User: A tyrosine lies on a strand of a bacterial CYTH domain-containing protein, offering both a ring and a hydroxyl to a binder. That protein is the target, and the starting design is a 63-residue minibinder.

Target: MGLEIERKFLVNHTLWQPSDNGILYRQGYIYTHNGNTVRVRIAGNKGYLTLKGKTKGSVRSEFEYEIPLDDAGEMLDTLCDRPLIEKIRFKQKIGELTWEIDNFLGENQGLTLAEVELKNENQKVILPSWVTEEVTHDRRYYNSNLAKNPYSKW

Starting design: QALSDSTIKLLLRIAQDLLDKAKKSKDKEEAEDYKEYFEVLYEFALKKYLGKKRKRDDDDDDD

The two are predicted to dock like this:
Amino acid sequence: MGLEIERKFLVNHTLWQPSDNGILYRQGYIYTHNGNTVRVRIAGNKGYLTLKGKTKGSVRSEFEYEIPLDDAGEMLDTLCDRPLIEKIRFKQKIGELTWEIDNFLGENQGLTLAEVELKNENQKVILPSWVTEEVTHDRRYYNSNLAKNPYSKW
Amino acid sequence: QALSDSTIKLLLRIAQDLLDKAKKSKDKEEAEDYKEYFEVLYEFALKKYLGKKRKRDDDDDDD
């Protein structure tokens, strides 16, 4: 069982530039109920099934299984609610922290989000110049909510 | 509904792993989460398996 503590931010498009090593993510949700989710994801050439528990404070449990790519593709096509979330994820290390910057595609085109996972809730984070508003607790930006109410419809 | 036998078997294997974890967990909330995930995956696998058999036999099934 893993525990996840993260902060999420909007990104200034004129200051942040994507690198050439982004990875295409395609994901969908087969179950969302009371904060519990079951998610299927293809990241590059690897498939995953991810089970996330209800958030308690800043923490939630996470269980992830790597699954065969063909099975992940079939689950995305047949089990997940449509439309799928599609995004290109970039990773950038700043100090001791790895930032994940998601540049959304398709129904969420125009949205870029940055996330950083913390070791503890009190860890100080030096914000890069390209982050803007913190949206950690704004449910509109949850990927599971973007799947149901995509950015194009805000 | 064209879920392959491979994917059905995968879902059932993961569901079984979650059930085993639920039985071993000493944390009540963790065990209940494992059970919920098991039920979700098992019900999806069962529905697709039964839907596959019903489509082969007769497609007028209401449930």
């Amino acid at each position: 069982m893993g525990l996840e503590i993260e902060r999420k931010f909007l990104v200034n498009h004129t200051l942040w530039q994507p690198s050439d090593n982004g990875i295409l993510y395609r994901q969908g949700y087969i179950y969302t109920h009371n904060g519990n989710t079951v998610r299927v994801r293809i990241a590059g050439n690897k498939g995953y099934l991810t089970l996330k528990g209800k958030t308690k404070g800043s923490v939630r449990s996470e269980f992830e299984y790597e699954i065969p790519l063909d099975d992940a593709g079939e689950m995305l096509d047949t089990l997940c609610d449509r439309p799928l979330i599609e995004k290109i994820r970039f990773k950038q290390k700043i100090g001791e922290l790895t930032w994940e910057i998601d540049n959304f595609l398709g129904e969420n085109q125009g949205l870029t989000l940055a996330e950083v996972e913390l070791k503890n809730e009190n860890q100080k984070v030096i914000l890069p110049s390209w982050v803007t508003e913190e949206v950690t607790h704004d449910r509109r930006y949850y990927n599971s909510n973007l799947a149901k109410n995509p950015y194009s419809k805000w | 509904q064209a879920l392959s036998d491979s994917t059905i078997k995968l879902l059932l294997r993961i569901a079984q792993d979650l059930l085993d974890k639920a039985k071993k967990s000493k944390d009540k909330e963790e065990a209940e989460d494992y059970k919920e995930y098991f039920e979700v995956l098992y019900e999806f696998a069962l529905k697709k398996y039964l839907g596959k058999k019903r489509k082969r036999d007769d497609d007028d099934d209401d449930d």

How does the binder sit?

Reply: All structures and binding outcomes here are computational estimates, and none has been measured. The binder's opening loop and the start of its first helix meet a target helix bearing Asp71, Glu74 and Met75. The rest of that binder helix reaches the tyrosine, target Tyr65, while the second helix crosses neighboring strands.

User: What happens with Ser4→Leu/Ile14→Leu in the binder?

Reply: Predicted binding is far weaker, and no reliable pose emerges. Ser4, in the loop, hydrogen-bonds to target Glu74, while Ile14, in the first helix, rests against target Leu49 and Tyr65. Leucine removes a hydroxyl at one position and shifts the branching at the other, so either could be responsible.

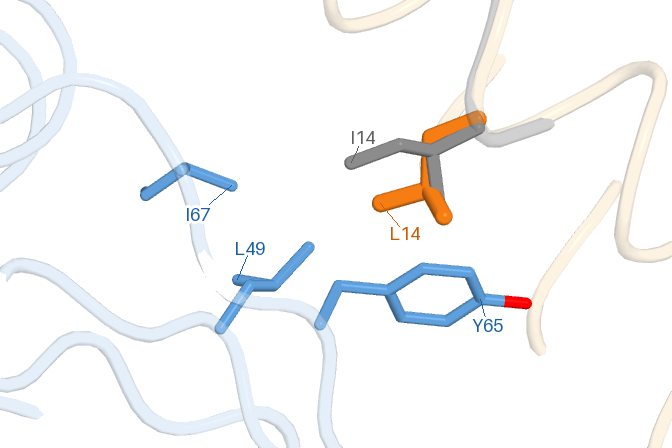
Ile14→Leu is overlaid on the earlier pose near target Leu49, Tyr65 and Ile67, with the old side chain gray, the new one orange and target residues blue. Only one of the repeated predictions is pictured each time, with dashes for its possible hydrogen bonds; the description keeps to bonds found in a majority of the models.

User: And Leu41→Thr?

Reply: It is predicted to be deleterious. Leu41, in the second helix, touches target Leu49. The variant's placement is uncertain, but a shorter, more polar threonine probably covers that hydrophobic spot poorly.

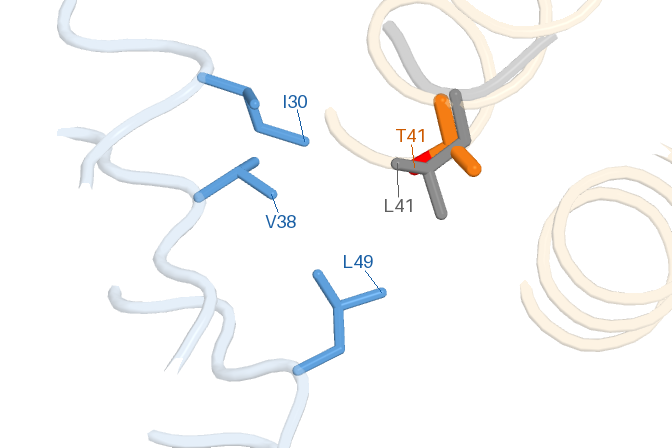
Leu41→Thr is overlaid on the earlier pose near target Ile30, Val38 and Leu49.

User: How does Leu3→Asn/Thr7→His fare?

Reply: It is inferior by the score and cannot be placed with confidence. Leu3 leans on target Glu74, and Thr7 hydrogen-bonds to target Asp71 and Glu74 while touching Met75. A histidine ring may not fit where the small hydroxyl group does, though the two effects cannot be separated.

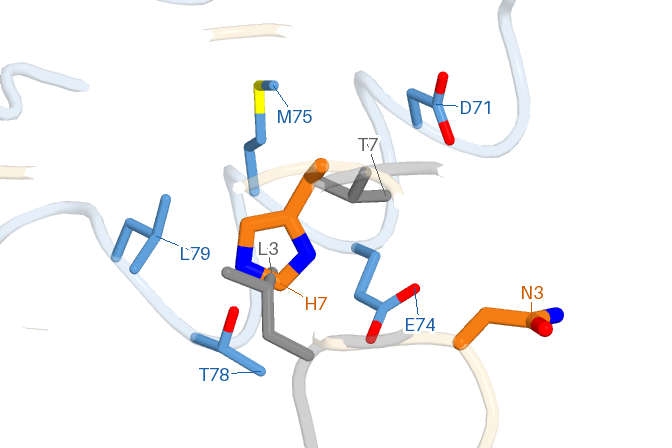
Leu3→Asn/Thr7→His is shown near target Asp71, Glu74, Met75 and Leu79.

User: What about Glu36→Arg?

Reply: This charge reversal is predicted to be neutral. Glu36, in the second helix, hydrogen-bonds to target Tyr31 and Asn36, whereas arginine only grazes that asparagine. Binder Glu29 also loses its salt bridge to target Lys56. These polar links appear dispensable, and the starting design remains the best so far.

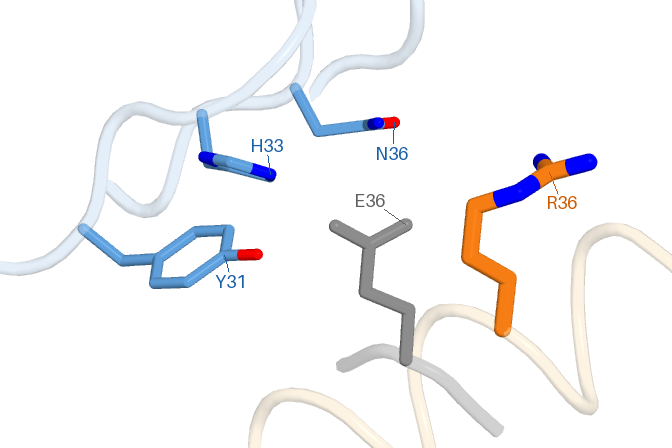
Glu36→Arg is shown near target Tyr31, His33 and Asn36.

User: What does Ile14→Arg do?

Reply: Predicted binding weakens, with no dependable pose. The likely cost is putting a long, charged side chain where isoleucine covers the hydrophobic surfaces of target Leu49 and Tyr65.

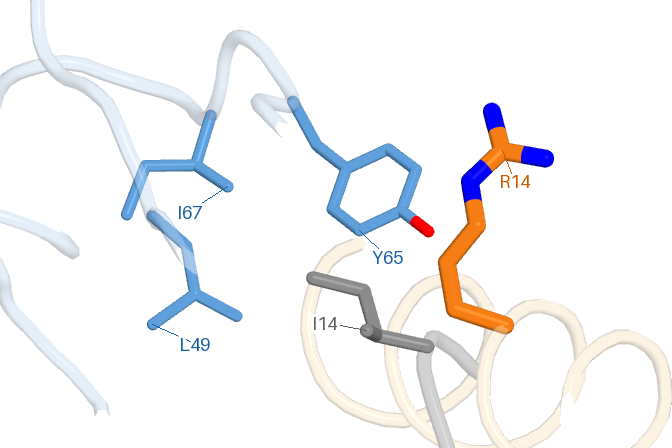
Ile14→Arg is shown near target Leu49, Tyr65 and Ile67.

User: And Leu3→Lys?

Reply: It is predicted to be tolerated, but is not kept. Lysine lies against target Glu74 as leucine does, without forming a salt bridge. Binder Ser4, Ser6 and Thr7 lose hydrogen bonds to the target helix, while binder Leu18 and Lys21 gain contact with target Phe63, perhaps compensating.

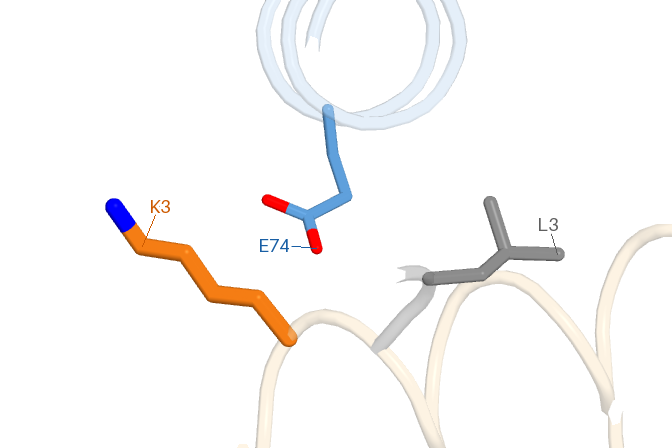
Leu3→Lys is shown beside target Glu74, with the old binder overlaid on the new pose.

User: How about Tyr34→Pro/Phe44→His?

Reply: The pair is predicted to be severely damaging, and the binder's position becomes uncertain. In the second helix, Tyr34 meets target Phe63 and Phe44 meets target Ile30. Proline may disrupt the helix, and histidine makes a hydrophobic contact more polar, but neither is tested alone.

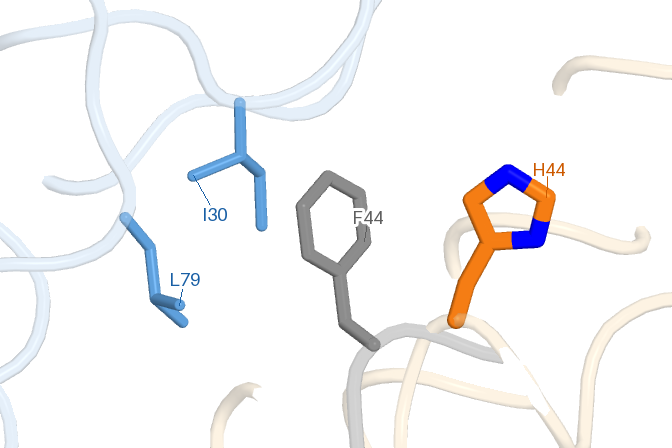
Phe44→His is overlaid on the earlier pose near target Ile30 and Leu79.

User: What comes of Leu11→Tyr?

Reply: It is predicted to be harmful. Leu11, in the first helix, nestles against target Met75. No trustworthy pose is available for the variant, but a rigid ring with a polar tip may be too large for that space.

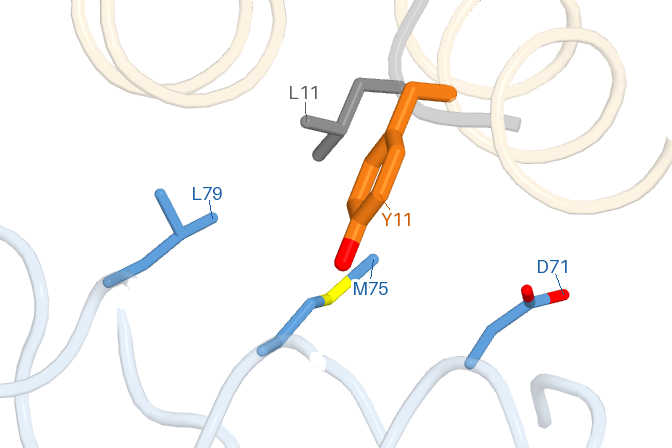
Leu11→Tyr is overlaid on the earlier pose near target Asp71, Met75 and Leu79.

User: And Val40→Ile?

Reply: It is predicted to be beneficial and becomes the best design so far. Both residues contact target Tyr31 from the second helix. Binder Leu41 now also reaches target Leu51, and binder Asp33 hydrogen-bonds to target Ser61, suggesting that the added carbon helps seat the helix.

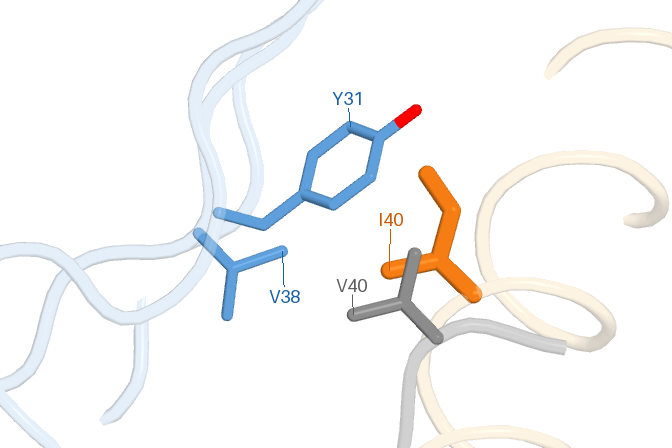
Val40→Ile is shown near target Tyr31 and Val38.

User: What does Leu3→His/Lys21→Gly do on that background?

Reply: Predicted binding falls sharply, leaving no credible pose. Leu3 here touches target Glu74 and Leu79, while Lys21 has no consistent target contact. Glycine could destabilize the first helix, or histidine could fit the loop position badly.

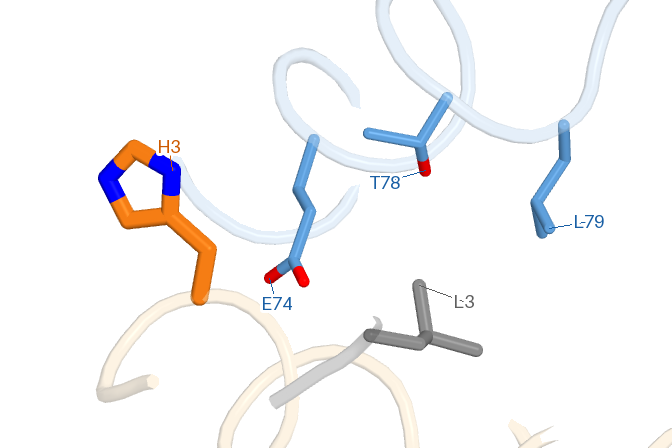
Leu3→His is overlaid on the earlier pose near target Glu74, Thr78 and Leu79.

User: What about Ile40→Phe?

Reply: By the score it is about level, so isoleucine stays. The ring trades target Tyr31 for Thr32 and Val38, while binder Ile14 and Leu41 lose touch with target Leu49. The extra bulk seems to redistribute contact without adding benefit.

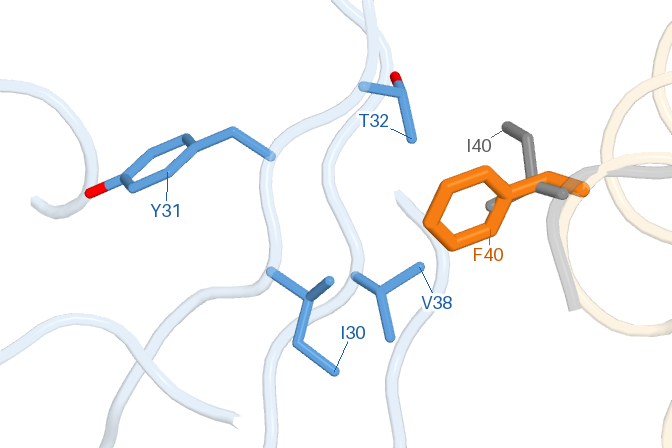
Ile40→Phe is shown near target Tyr31, Thr32 and Val38.

User: How does Ile14→Val/Asp17→Ser fare?

Reply: It is inferior by the score. Valine still meets target Leu49 and Tyr65, but serine only brushes Tyr65, losing the hydrogen bond that Asp17 makes from the first helix. Binder Leu41 also leaves target Leu49. Shortening both side chains plausibly loosens this patch, though their shares are unknown.

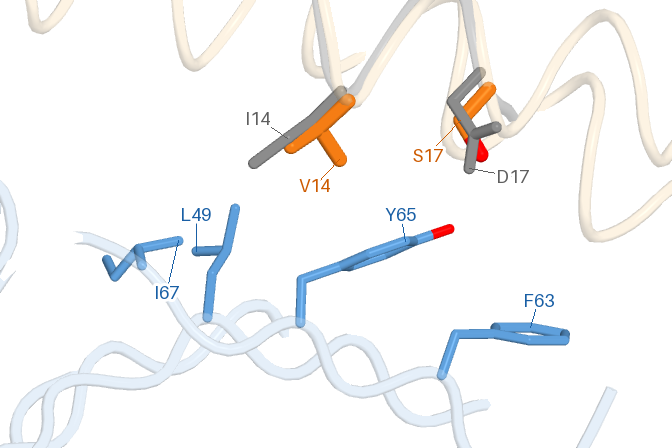
Ile14→Val/Asp17→Ser is shown near target Leu49, Phe63, Tyr65 and Ile67.

User: And Tyr37→Leu?

Reply: It is predicted to be deleterious. From the second helix, Tyr37 lies against target Leu51 and Lys52 and hydrogen-bonds to Ser61 and the Gly53 backbone. Leucine contacts target Tyr31 instead, so the change may shift how the helix lies across the strands.

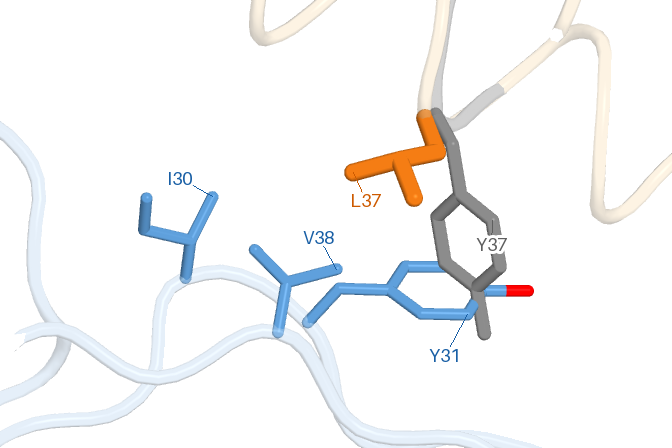
Tyr37→Leu is shown near target Ile30, Tyr31 and Val38, with the old binder overlaid on the new pose.

User: What happens with Tyr34→Arg?

Reply: It is predicted to be advantageous and is carried forward with Ile40. Tyrosine touches target Met1 and Phe63, and arginine keeps only Phe63, but binder Glu30 and Asp33 now reach that ring too. A flexible, charged side chain can lie along an aromatic face and may let its neighbors approach.

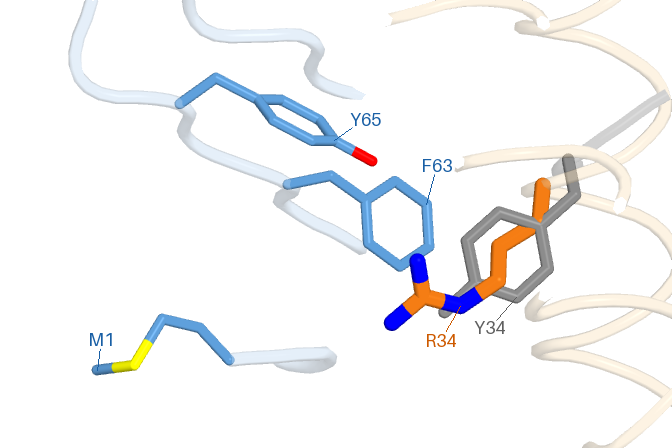
Tyr34→Arg is shown near target Met1, Phe63 and Tyr65.

User: And Ser6→Arg?

Reply: It is predicted to be harmless, with no gain, so serine stays. At the start of the first helix, a hydrogen bond to target Asp71 gives way to salt bridges with Asp71 and Glu74. Competition from water and the cost of ordering a long side chain may cancel their value.

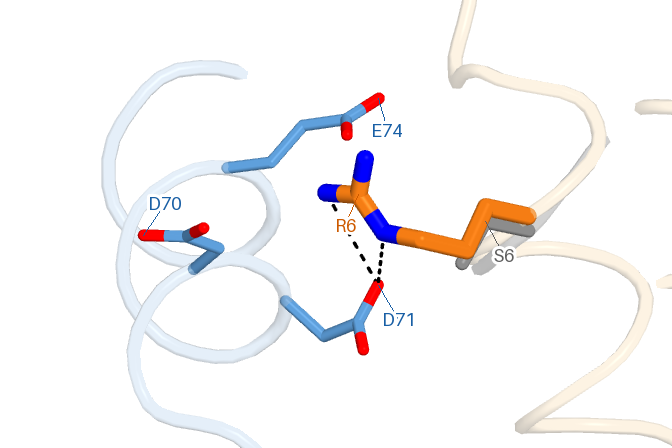
Ser6→Arg is shown near target Asp70, Asp71 and Glu74.

User: What does Arg34→Phe do?

Reply: Predicted binding is much weaker. Phenylalanine keeps target Phe63 and adds Met1, and binder Lys21 gains contact with Phe63, but binder Leu18, Glu30 and Asp33 all lose it. Since tyrosine also trails arginine, a rigid ring here may keep neighbors from settling around Phe63.

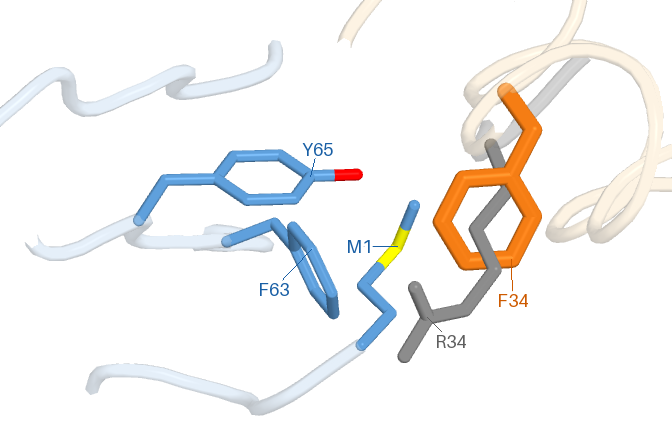
Arg34→Phe is shown near target Met1, Phe63 and Tyr65.

User: How about Leu3→Ala/Tyr37→Ser?

Reply: This variant is superior by the score and becomes the best design so far. Alanine keeps target Leu79 but lets go of Glu74. Serine keeps target Leu51 while giving up tyrosine's other contacts, including hydrogen bonds to Asn36 and the backbone of Lys52 and Gly53. Binder Leu10 gains target Met75, while binder Ser6 and Glu30 lose their hold on target Asp71 and Phe63, respectively. The contacts do not readily explain the gain, and neither substitution can be credited alone.

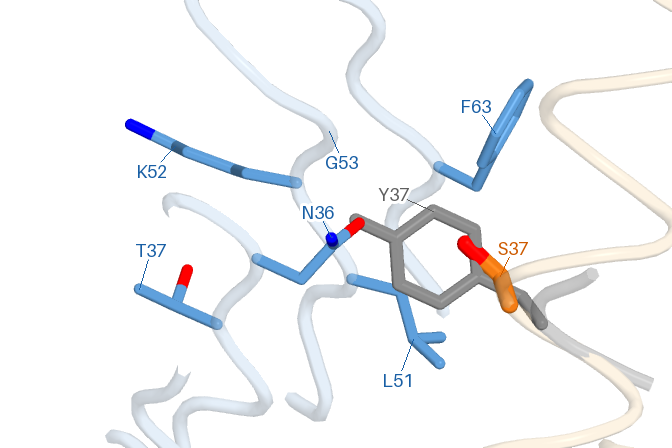
Tyr37→Ser is shown near target Asn36, Leu51, Lys52, Gly53 and Phe63.

User: And Ala2→Val?

Reply: It is predicted to be neutral and is not kept. Either loop residue only skims target Glu74 and Thr78. Binder Gln1 gains contact with Thr78, apparently to little effect.

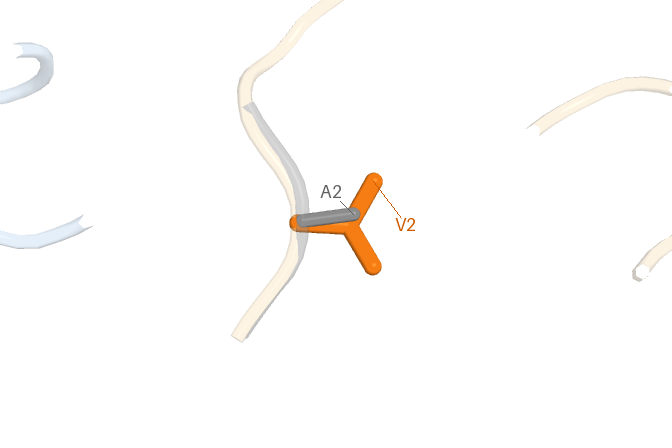
Ala2→Val is shown with no target residue close enough to draw.

User: What about Ser4→His/Lys48→Arg?

Reply: Predicted binding is essentially unchanged, so neither is adopted. Histidine preserves serine's hydrogen bonds to target Glu74 and leans against it, as binder Ala3 now does, while binder Thr7 loses its bond to Glu74. In the second helix, arginine makes only glancing contact with target Leu79, where lysine rests. Small gains and losses may balance.

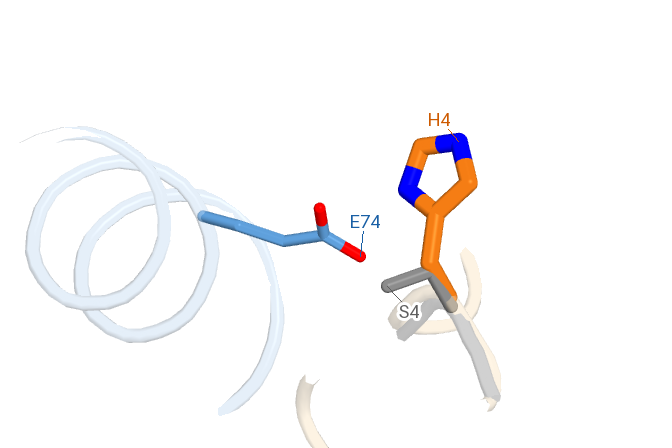
Ser4→His is shown beside target Glu74.

User: Which design is best overall, and what does this target want?

Reply: The best carries Leu3→Ala/Tyr34→Arg/Tyr37→Ser/Val40→Ile. It is far superior to the start by the score, and its interface is confidently predicted.

Final design: QAASDSTIKLLLRIAQDLLDKAKKSKDKEEAEDRKESFEILYEFALKKYLGKKRKRDDDDDDD

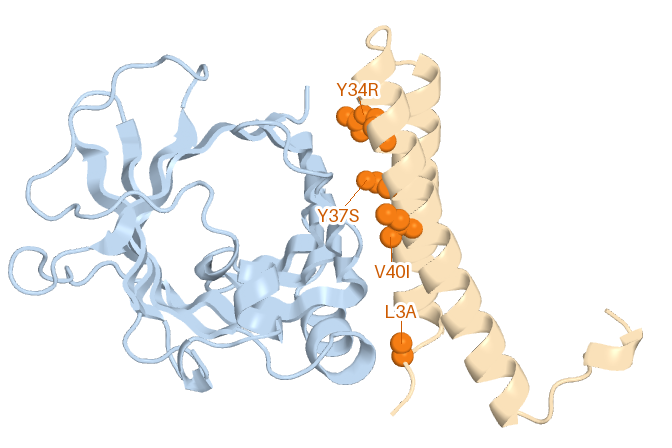
The final complex shows the target in pale blue, the binder in pale orange and the side chains that differ from the start as orange spheres.

The predictions favor a hydrophobic center, with binder Leu11, Ile14 and Leu41 over target Met75, Leu49 and Leu51, flanked in the model by binder Leu10, Leu18 and Phe44. Against target Tyr31, position 40 does better with isoleucine than valine, and phenylalanine adds nothing. Beside target Phe63, position 34 prefers arginine to an aromatic ring. Small residues at binder positions 3 and 37 are favored as a pair.

Around that center, the model retains hydrogen bonds from binder Ser4 and Thr7 to the target's acidic helix, from binder Asp17 to target Tyr65, and from binder Asp33 to target Ser61, though none is shown to be essential alone. Positive charge at binder positions 3, 6 or 36 brings no predicted gain. The predictions argue against tyrosine at 11, arginine at 14, phenylalanine at 34, leucine at 37 and threonine at 41 and, less certainly, against proline or glycine within the helices.